Scientist: The binder covers a patch of strands and loops, mixing hydrophobic and acidic side chains, on an amniote protein containing the translation elongation factor IF5A C-terminal domain.

The target is: LGRKSTGRNEFTLICIQDGYLSLLTETGEVREDLKLPEGELGKEIEGKYNAGEDVQVSVMCAMSEEYAVAIKPCK

The starting antibody Fv is: VH: EVKLVESGEGLVKPGGSLKLSCAASGFTFSTYHMSWVRQTPEKRLDWVAYIHRTGSLIYYADTVKGRFTISRDNARNTLYLQMSSLKSEDTAMYYCTRMDPKERSFYAGVWGTGTTVTVSS VL: DIVMTQSQKFMSTSVGDRVSVTCKASQNIGSQLAWYQQKSGQSPKVVIYSASNRASGVPDRFTGSGSGTDFTLTISNVQSEDLAEYFCHQSRKFPFTFGGGTKLEIK

Backbone model:
């Protein structure tokens, strides 16, 4: 099968706890293993979440590692 | 202090409709995701529906999809469950639940008192 | 759907005993499991979250263990007020399914 080893997936941020993101996937899975990114992106994610905004987080999967790379508005 | 109180109990015939409400108090309702969970007469717990804190994202159990609608009114601190095309297997005590994150967990941390729905010919 | 199995529907014990309630998930859920206690005529109440953490106000005699697919709620020094039904609940994937329950009877 020609499945990608890299790519972006978008998830809905449902909470931030102890420096970790709880993310809801398209398939209904709740992930709790991804760290809030350091730096300005992490500050932006946390700020928008705490302000009550709907936040989608883009997660890059590269070389068996995953990390948040962007914020997108929820539809 | 933190409370969830359901209402709207009823006895309905198959094919009927009923709307449940859940009044929330003692916490900032708009910051929490919410769910409905039901308990059958056999005491089995079934998750029914989930709604994001803003209402923008909703999930249903397959057994109720297309028949039930979860909604919320954050200005009134109220969660709703509109039920239609009711079946005998929908007979249960319906609980409103607040979904709590803690220690990288996500669970039903606050449960309401429950309201009974009976579907019988 | 992730099926949560509690193989013991009923368990009988005496005050002061140690009892273990088990729960098996049909697939790996990490530690995304909670235990709920339901006393007769009451709503369920969470006692353990994240597989092993006690909820606020829950006595030390309640402990949770396990990860992956096999989970245990242990009640040591059982007290009469522990008479209840105990349910496990996974929060790994919608629908967030429950175990069938284990009713603990105190003699």

Colleague: Every structure and binding effect here is computed, not measured. Numbering is sequential along each chain. Binder residues are marked VH or VL, and the rest are the target's.

Scientist: Take VH Y50K/T54Y, both in CDR-H2. VH Tyr50 grazes Ile14 and Leu24, while VH Thr54 hydrogen-bonds to Asp54.

Colleague: The candidate ranks worse and yields no reliable pose. A charge near hydrophobic residues or a bulky ring beside Asp54 could be responsible.

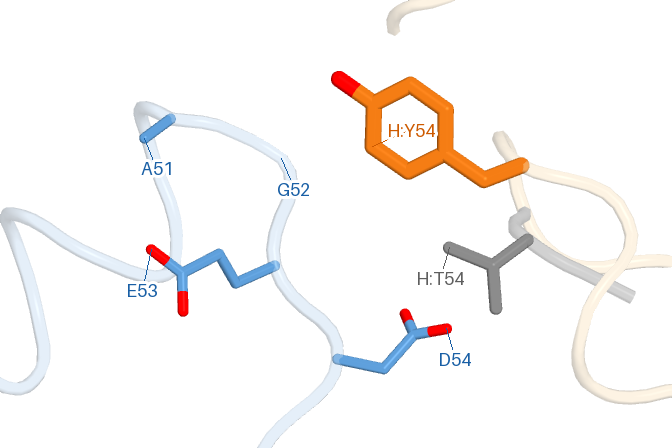
VH T54Y near Gly52, Glu53 and Asp54, with the old side chain gray, the new one orange and target residues blue. In every panel, a dashed line is a polar contact in that particular model; the text counts only contacts that most of the models share.

Scientist: What about VH R104Y in CDR-H3, where arginine rests against Tyr20?

Colleague: It ranks about the same. Tyrosine keeps that contact and reaches Glu32, so a ring seems an adequate substitute here. The parent sequence stays.

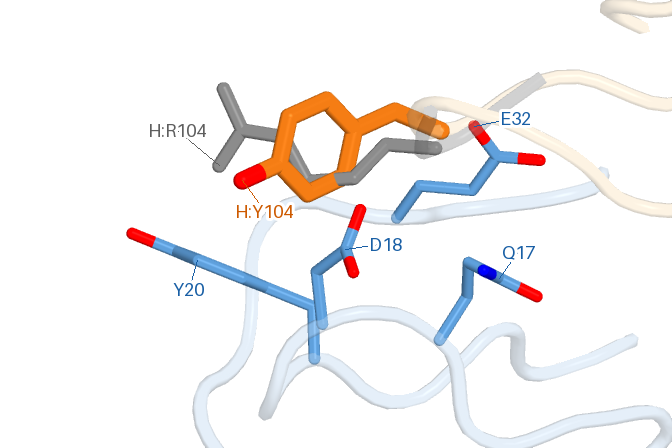
VH R104Y near Tyr20 and Glu32.

Scientist: And VL F94L in CDR-L3? The phenylalanine touches Leu24 and Gly28, with a backbone hydrogen bond to the latter.

Colleague: This is predicted to improve binding and becomes the parent sequence. Leucine retains the Gly28 contact and bond. It may fit more comfortably, but no added contact explains the gain.

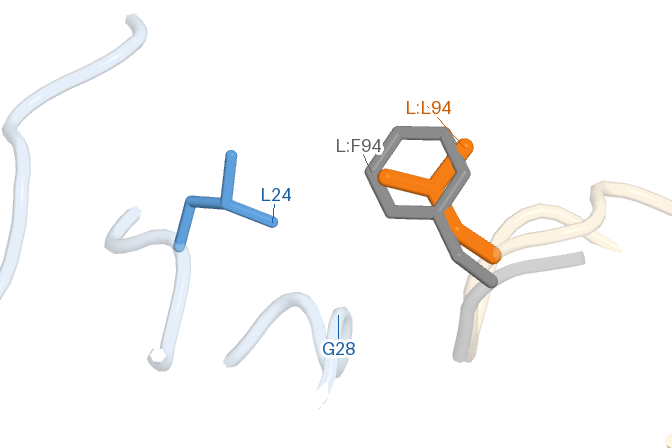
VL F94L beside Leu24 and Gly28.

Scientist: Next is VH F106W with VL R92K. VH Phe106 lies against Ile14. VL Arg92 forms a salt bridge with Glu29 and a backbone bond with Val30.

Colleague: The modelled interaction gets stronger, and both edits carry forward. Lysine preserves arginine's interactions, while tryptophan adds Cys15 and hydrogen-bonds to Glu32. VH His52 gains Ile14, though VL Gln32 loses Val30 and Glu32. The larger ring with its NH donor plausibly helps, but neither edit is tested alone.

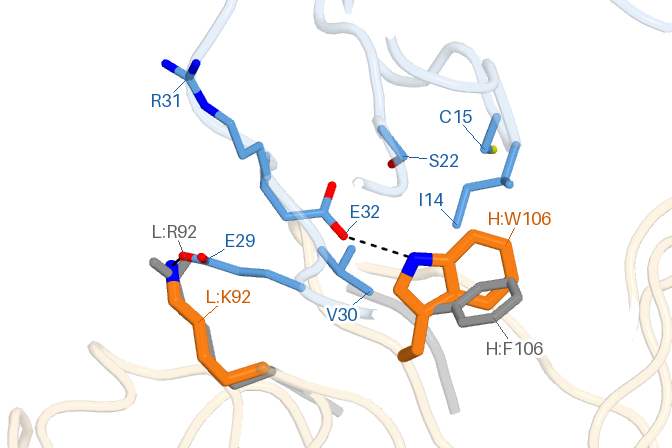
VH F106W and VL R92K near Ile14, Cys15, Glu29, Val30 and Glu32.

Scientist: Consider VH R104S with VL L94V. VH Arg104 now touches Tyr20 and Glu32, and its backbone bonds to Gln17. VL Leu94 meets Gly28 and, in this model, Leu24.

Colleague: That is expected to be a far weaker binder. Serine touches only Gln17, valine keeps Gly28 but misses Leu24, and VH Trp106 loses Cys15 and its Glu32 bond. The shorter side chains probably leave too much surface uncovered.

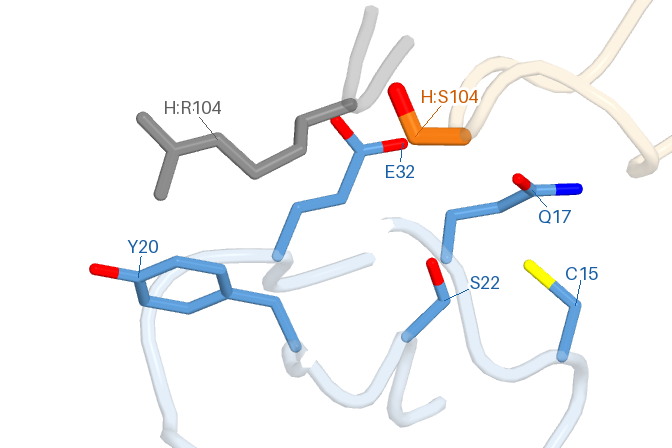
VH R104S near Gln17, Tyr20 and Glu32.

Scientist: How does VL S91V/F96Y fare? VL Ser91 just brushes Val30, and VL Phe96 sits against it.

Colleague: It ranks far worse, with no dependable pose to inspect. Valine might crowd CDR-L3, or the tyrosine hydroxyl might be unwelcome beside hydrophobic Val30.

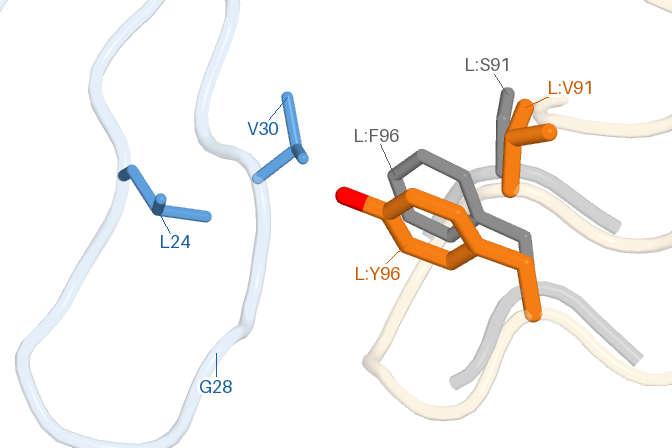
VL S91V/F96Y near Leu24, Gly28 and Val30.

Scientist: Now VH H52L/T54S/P101H. VH His52 touches Ile14 and, like VH Thr54, hydrogen-bonds to Asp54. VH Pro101 meets Cys15 and bonds to Gln17 through its backbone.

Colleague: This candidate is predicted to bind much more tightly and becomes the parent sequence. Leucine keeps Ile14, and serine keeps its Asp54 bond. The new histidine retains proline's contacts and adds side-chain hydrogen bonds to Gln17 and Glu32. Those bonds and a better hydrophobic match for Ile14 may outweigh contacts lost elsewhere with Ile14, Leu24 and Thr25, though the edits share the credit.

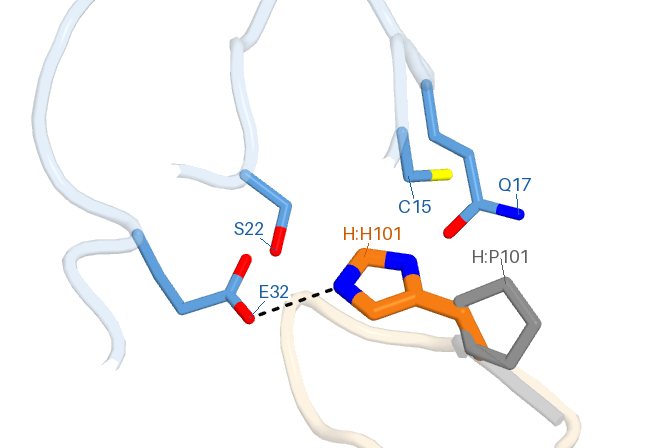
VH P101H near Cys15, Gln17 and Glu32.

Scientist: What of VH Y59F/R104Y with VL K92R? VH Tyr59 touches Leu24, VH Arg104 touches Tyr20 and bonds to the Glu32 backbone, and VL Lys92 pairs with Glu29.

Colleague: The combination is predicted to impair binding, so it is dropped. The Leu24 and Tyr20 contacts and the salt bridge survive. However, the Glu32 backbone bond disappears, packing against Glu29 loosens, and VH Tyr104 takes over the Gln17 backbone bond from VH His101. Any of these might contribute.

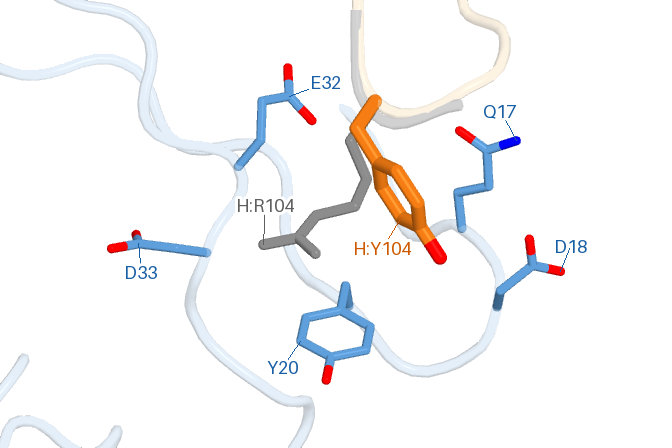
VH R104Y near Gln17, Tyr20 and Glu32.

Scientist: VH Ser56 in CDR-H2 also hydrogen-bonds to Asp54. What does S56P do?

Colleague: The ranking is essentially unchanged. Proline lacks the hydroxyl and only skims Asp54, suggesting that this bond is dispensable.

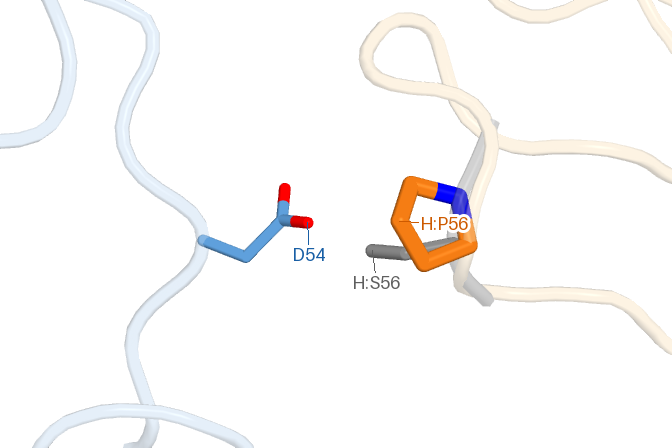
VH S56P beside Asp54.

Scientist: And VH S56V, replacing that same serine?

Colleague: Predicted binding holds level. Valine hardly reaches Asp54, but VH Ser54 may satisfy the carboxylate well enough.

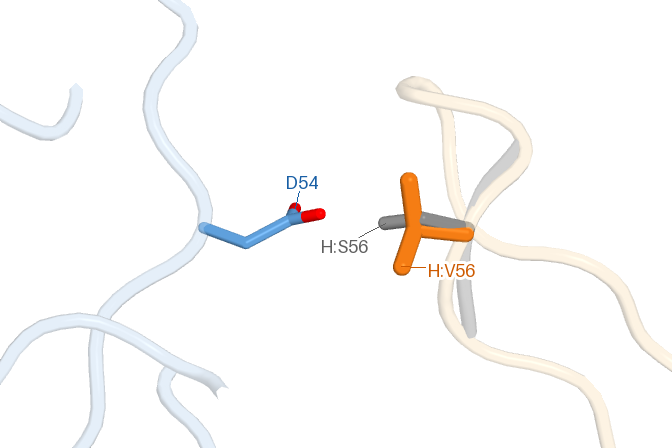
VH S56V beside Asp54.

Scientist: Then VH E103Q, where glutamate has only a glancing contact with Gln17?

Colleague: It ranks much like the parent sequence. Glutamine is equally peripheral, so removing the charge appears to matter little.

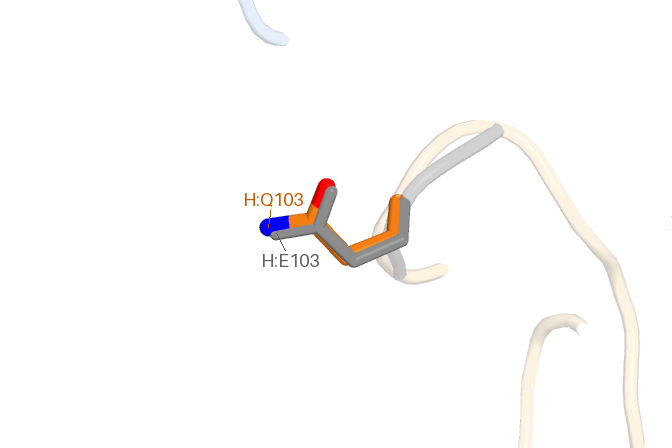
VH E103Q, with no target residue close enough to draw.

Scientist: How about VH S54H/K102T? VH Ser54 bonds to Asp54, and VH Lys102 grazes Gln17.

Colleague: The modelled interaction gets weaker. Threonine remains marginal, while histidine lies against Gly52 and Asp54 and bonds to the Gly52 backbone instead. Losing the Asp54 bond is a plausible cause, as is removing a positive charge near an acidic surface.

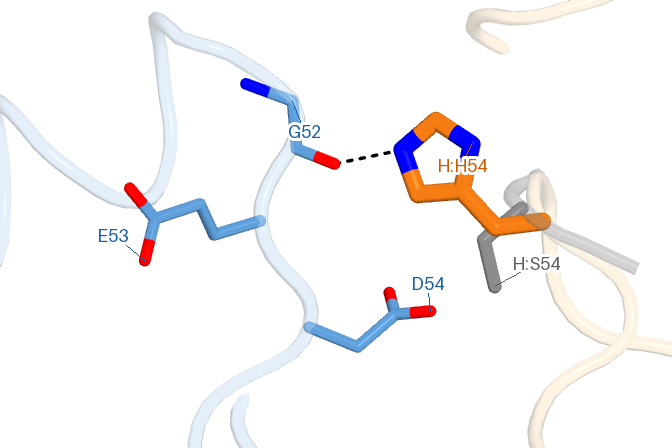
VH S54H near Gly52, Glu53 and Asp54.

Scientist: Consider VH S56H/S105T. VH Ser56 has its Asp54 bond, and VH Ser105 scarcely meets Glu32.

Colleague: The candidate ranks neither better nor worse, so the parent sequence stands. Both new residues make only faint contact, consistent with tolerant positions at the rim.

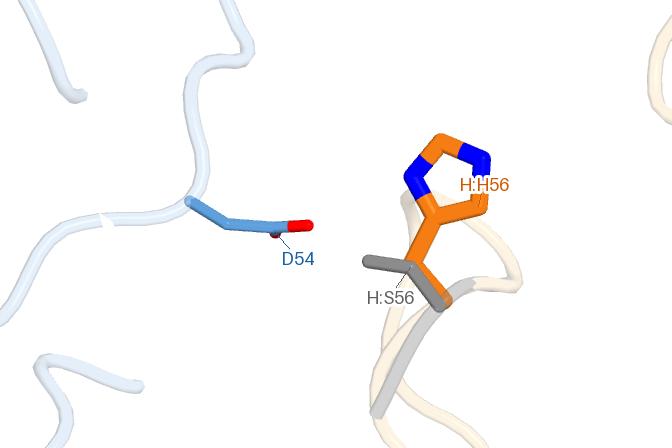
VH S56H beside Asp54.

Scientist: What happens with VH L52A/R104Y? VH Leu52 covers Ile14, while VH Arg104 engages Tyr20 and Glu32.

Colleague: It is predicted to bind far more weakly. Alanine has no stable target contact, and tyrosine touches both partners without the Glu32 backbone bond. Uncovering Ile14 is the likelier cause, since R104Y alone is neutral, although that result comes from an earlier parent sequence.

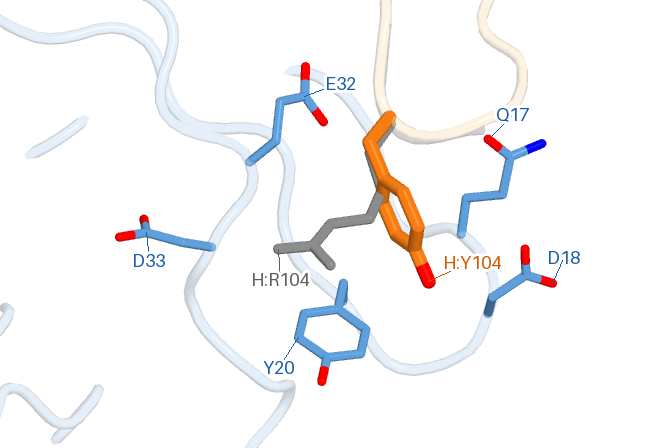
VH R104Y near Tyr20, Glu32 and Asp33.

Scientist: And VH S54T/Y59F, where serine bonds to Asp54 and tyrosine touches Leu24?

Colleague: The ranking holds steady, and neither edit is kept. Threonine preserves the bond, while phenylalanine keeps Leu24 and adds Gly28. Apparently either small hydroxyl residue serves, and the tyrosine hydroxyl is optional.

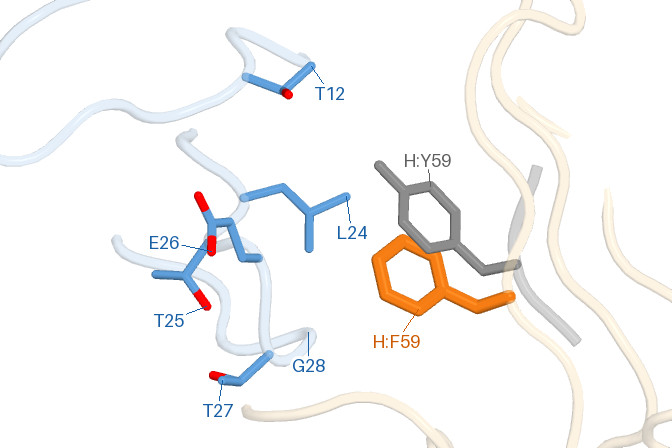
VH Y59F near Leu24 and Gly28.

Scientist: Which design is best overall?

Colleague: The one with VH H52L/T54S/P101H/F106W and VL R92K/F94L. It ranks far better than the start and has a confidently predicted interface: VH: EVKLVESGEGLVKPGGSLKLSCAASGFTFSTYHMSWVRQTPEKRLDWVAYILRSGSLIYYADTVKGRFTISRDNARNTLYLQMSSLKSEDTAMYYCTRMDHKERSWYAGVWGTGTTVTVSS VL: DIVMTQSQKFMSTSVGDRVSVTCKASQNIGSQLAWYQQKSGQSPKVVIYSASNRASGVPDRFTGSGSGTDFTLTISNVQSEDLAEYFCHQSKKLPFTFGGGTKLEIK

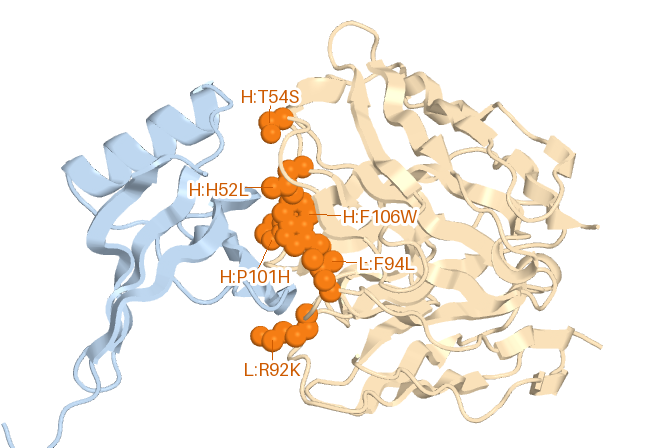
The final complex, with the target pale blue, the binder pale orange and side chains that differ from the start as orange spheres.

Scientist: So what does this target want from a binder?

Colleague: The predictions favor hydrophobic cover for Ile14 from VH Leu52 and Trp106, with VH His101 and Trp106 also meeting Cys15 and supplying hydrogen bonds around Gln17, Ser22 and Glu32. They favor a small hydroxyl residue at VH 54 for Asp54, an aromatic ring at VH 59 for Leu24, and a long side chain, preferably arginine, at VH 104 for Tyr20. In VL, they favor Lys92 against Glu29, Leu94 beside Gly28 and Phe96 against Val30. VH His33 and Arg53 bond to the target backbone but are never varied, while VH 56, 103 and 105 look tolerant.

The predictions argue against rings at VH 54, shrinking VH 52 or 104, and pairing VL S91V with F96Y, though these warnings all come from combined edits.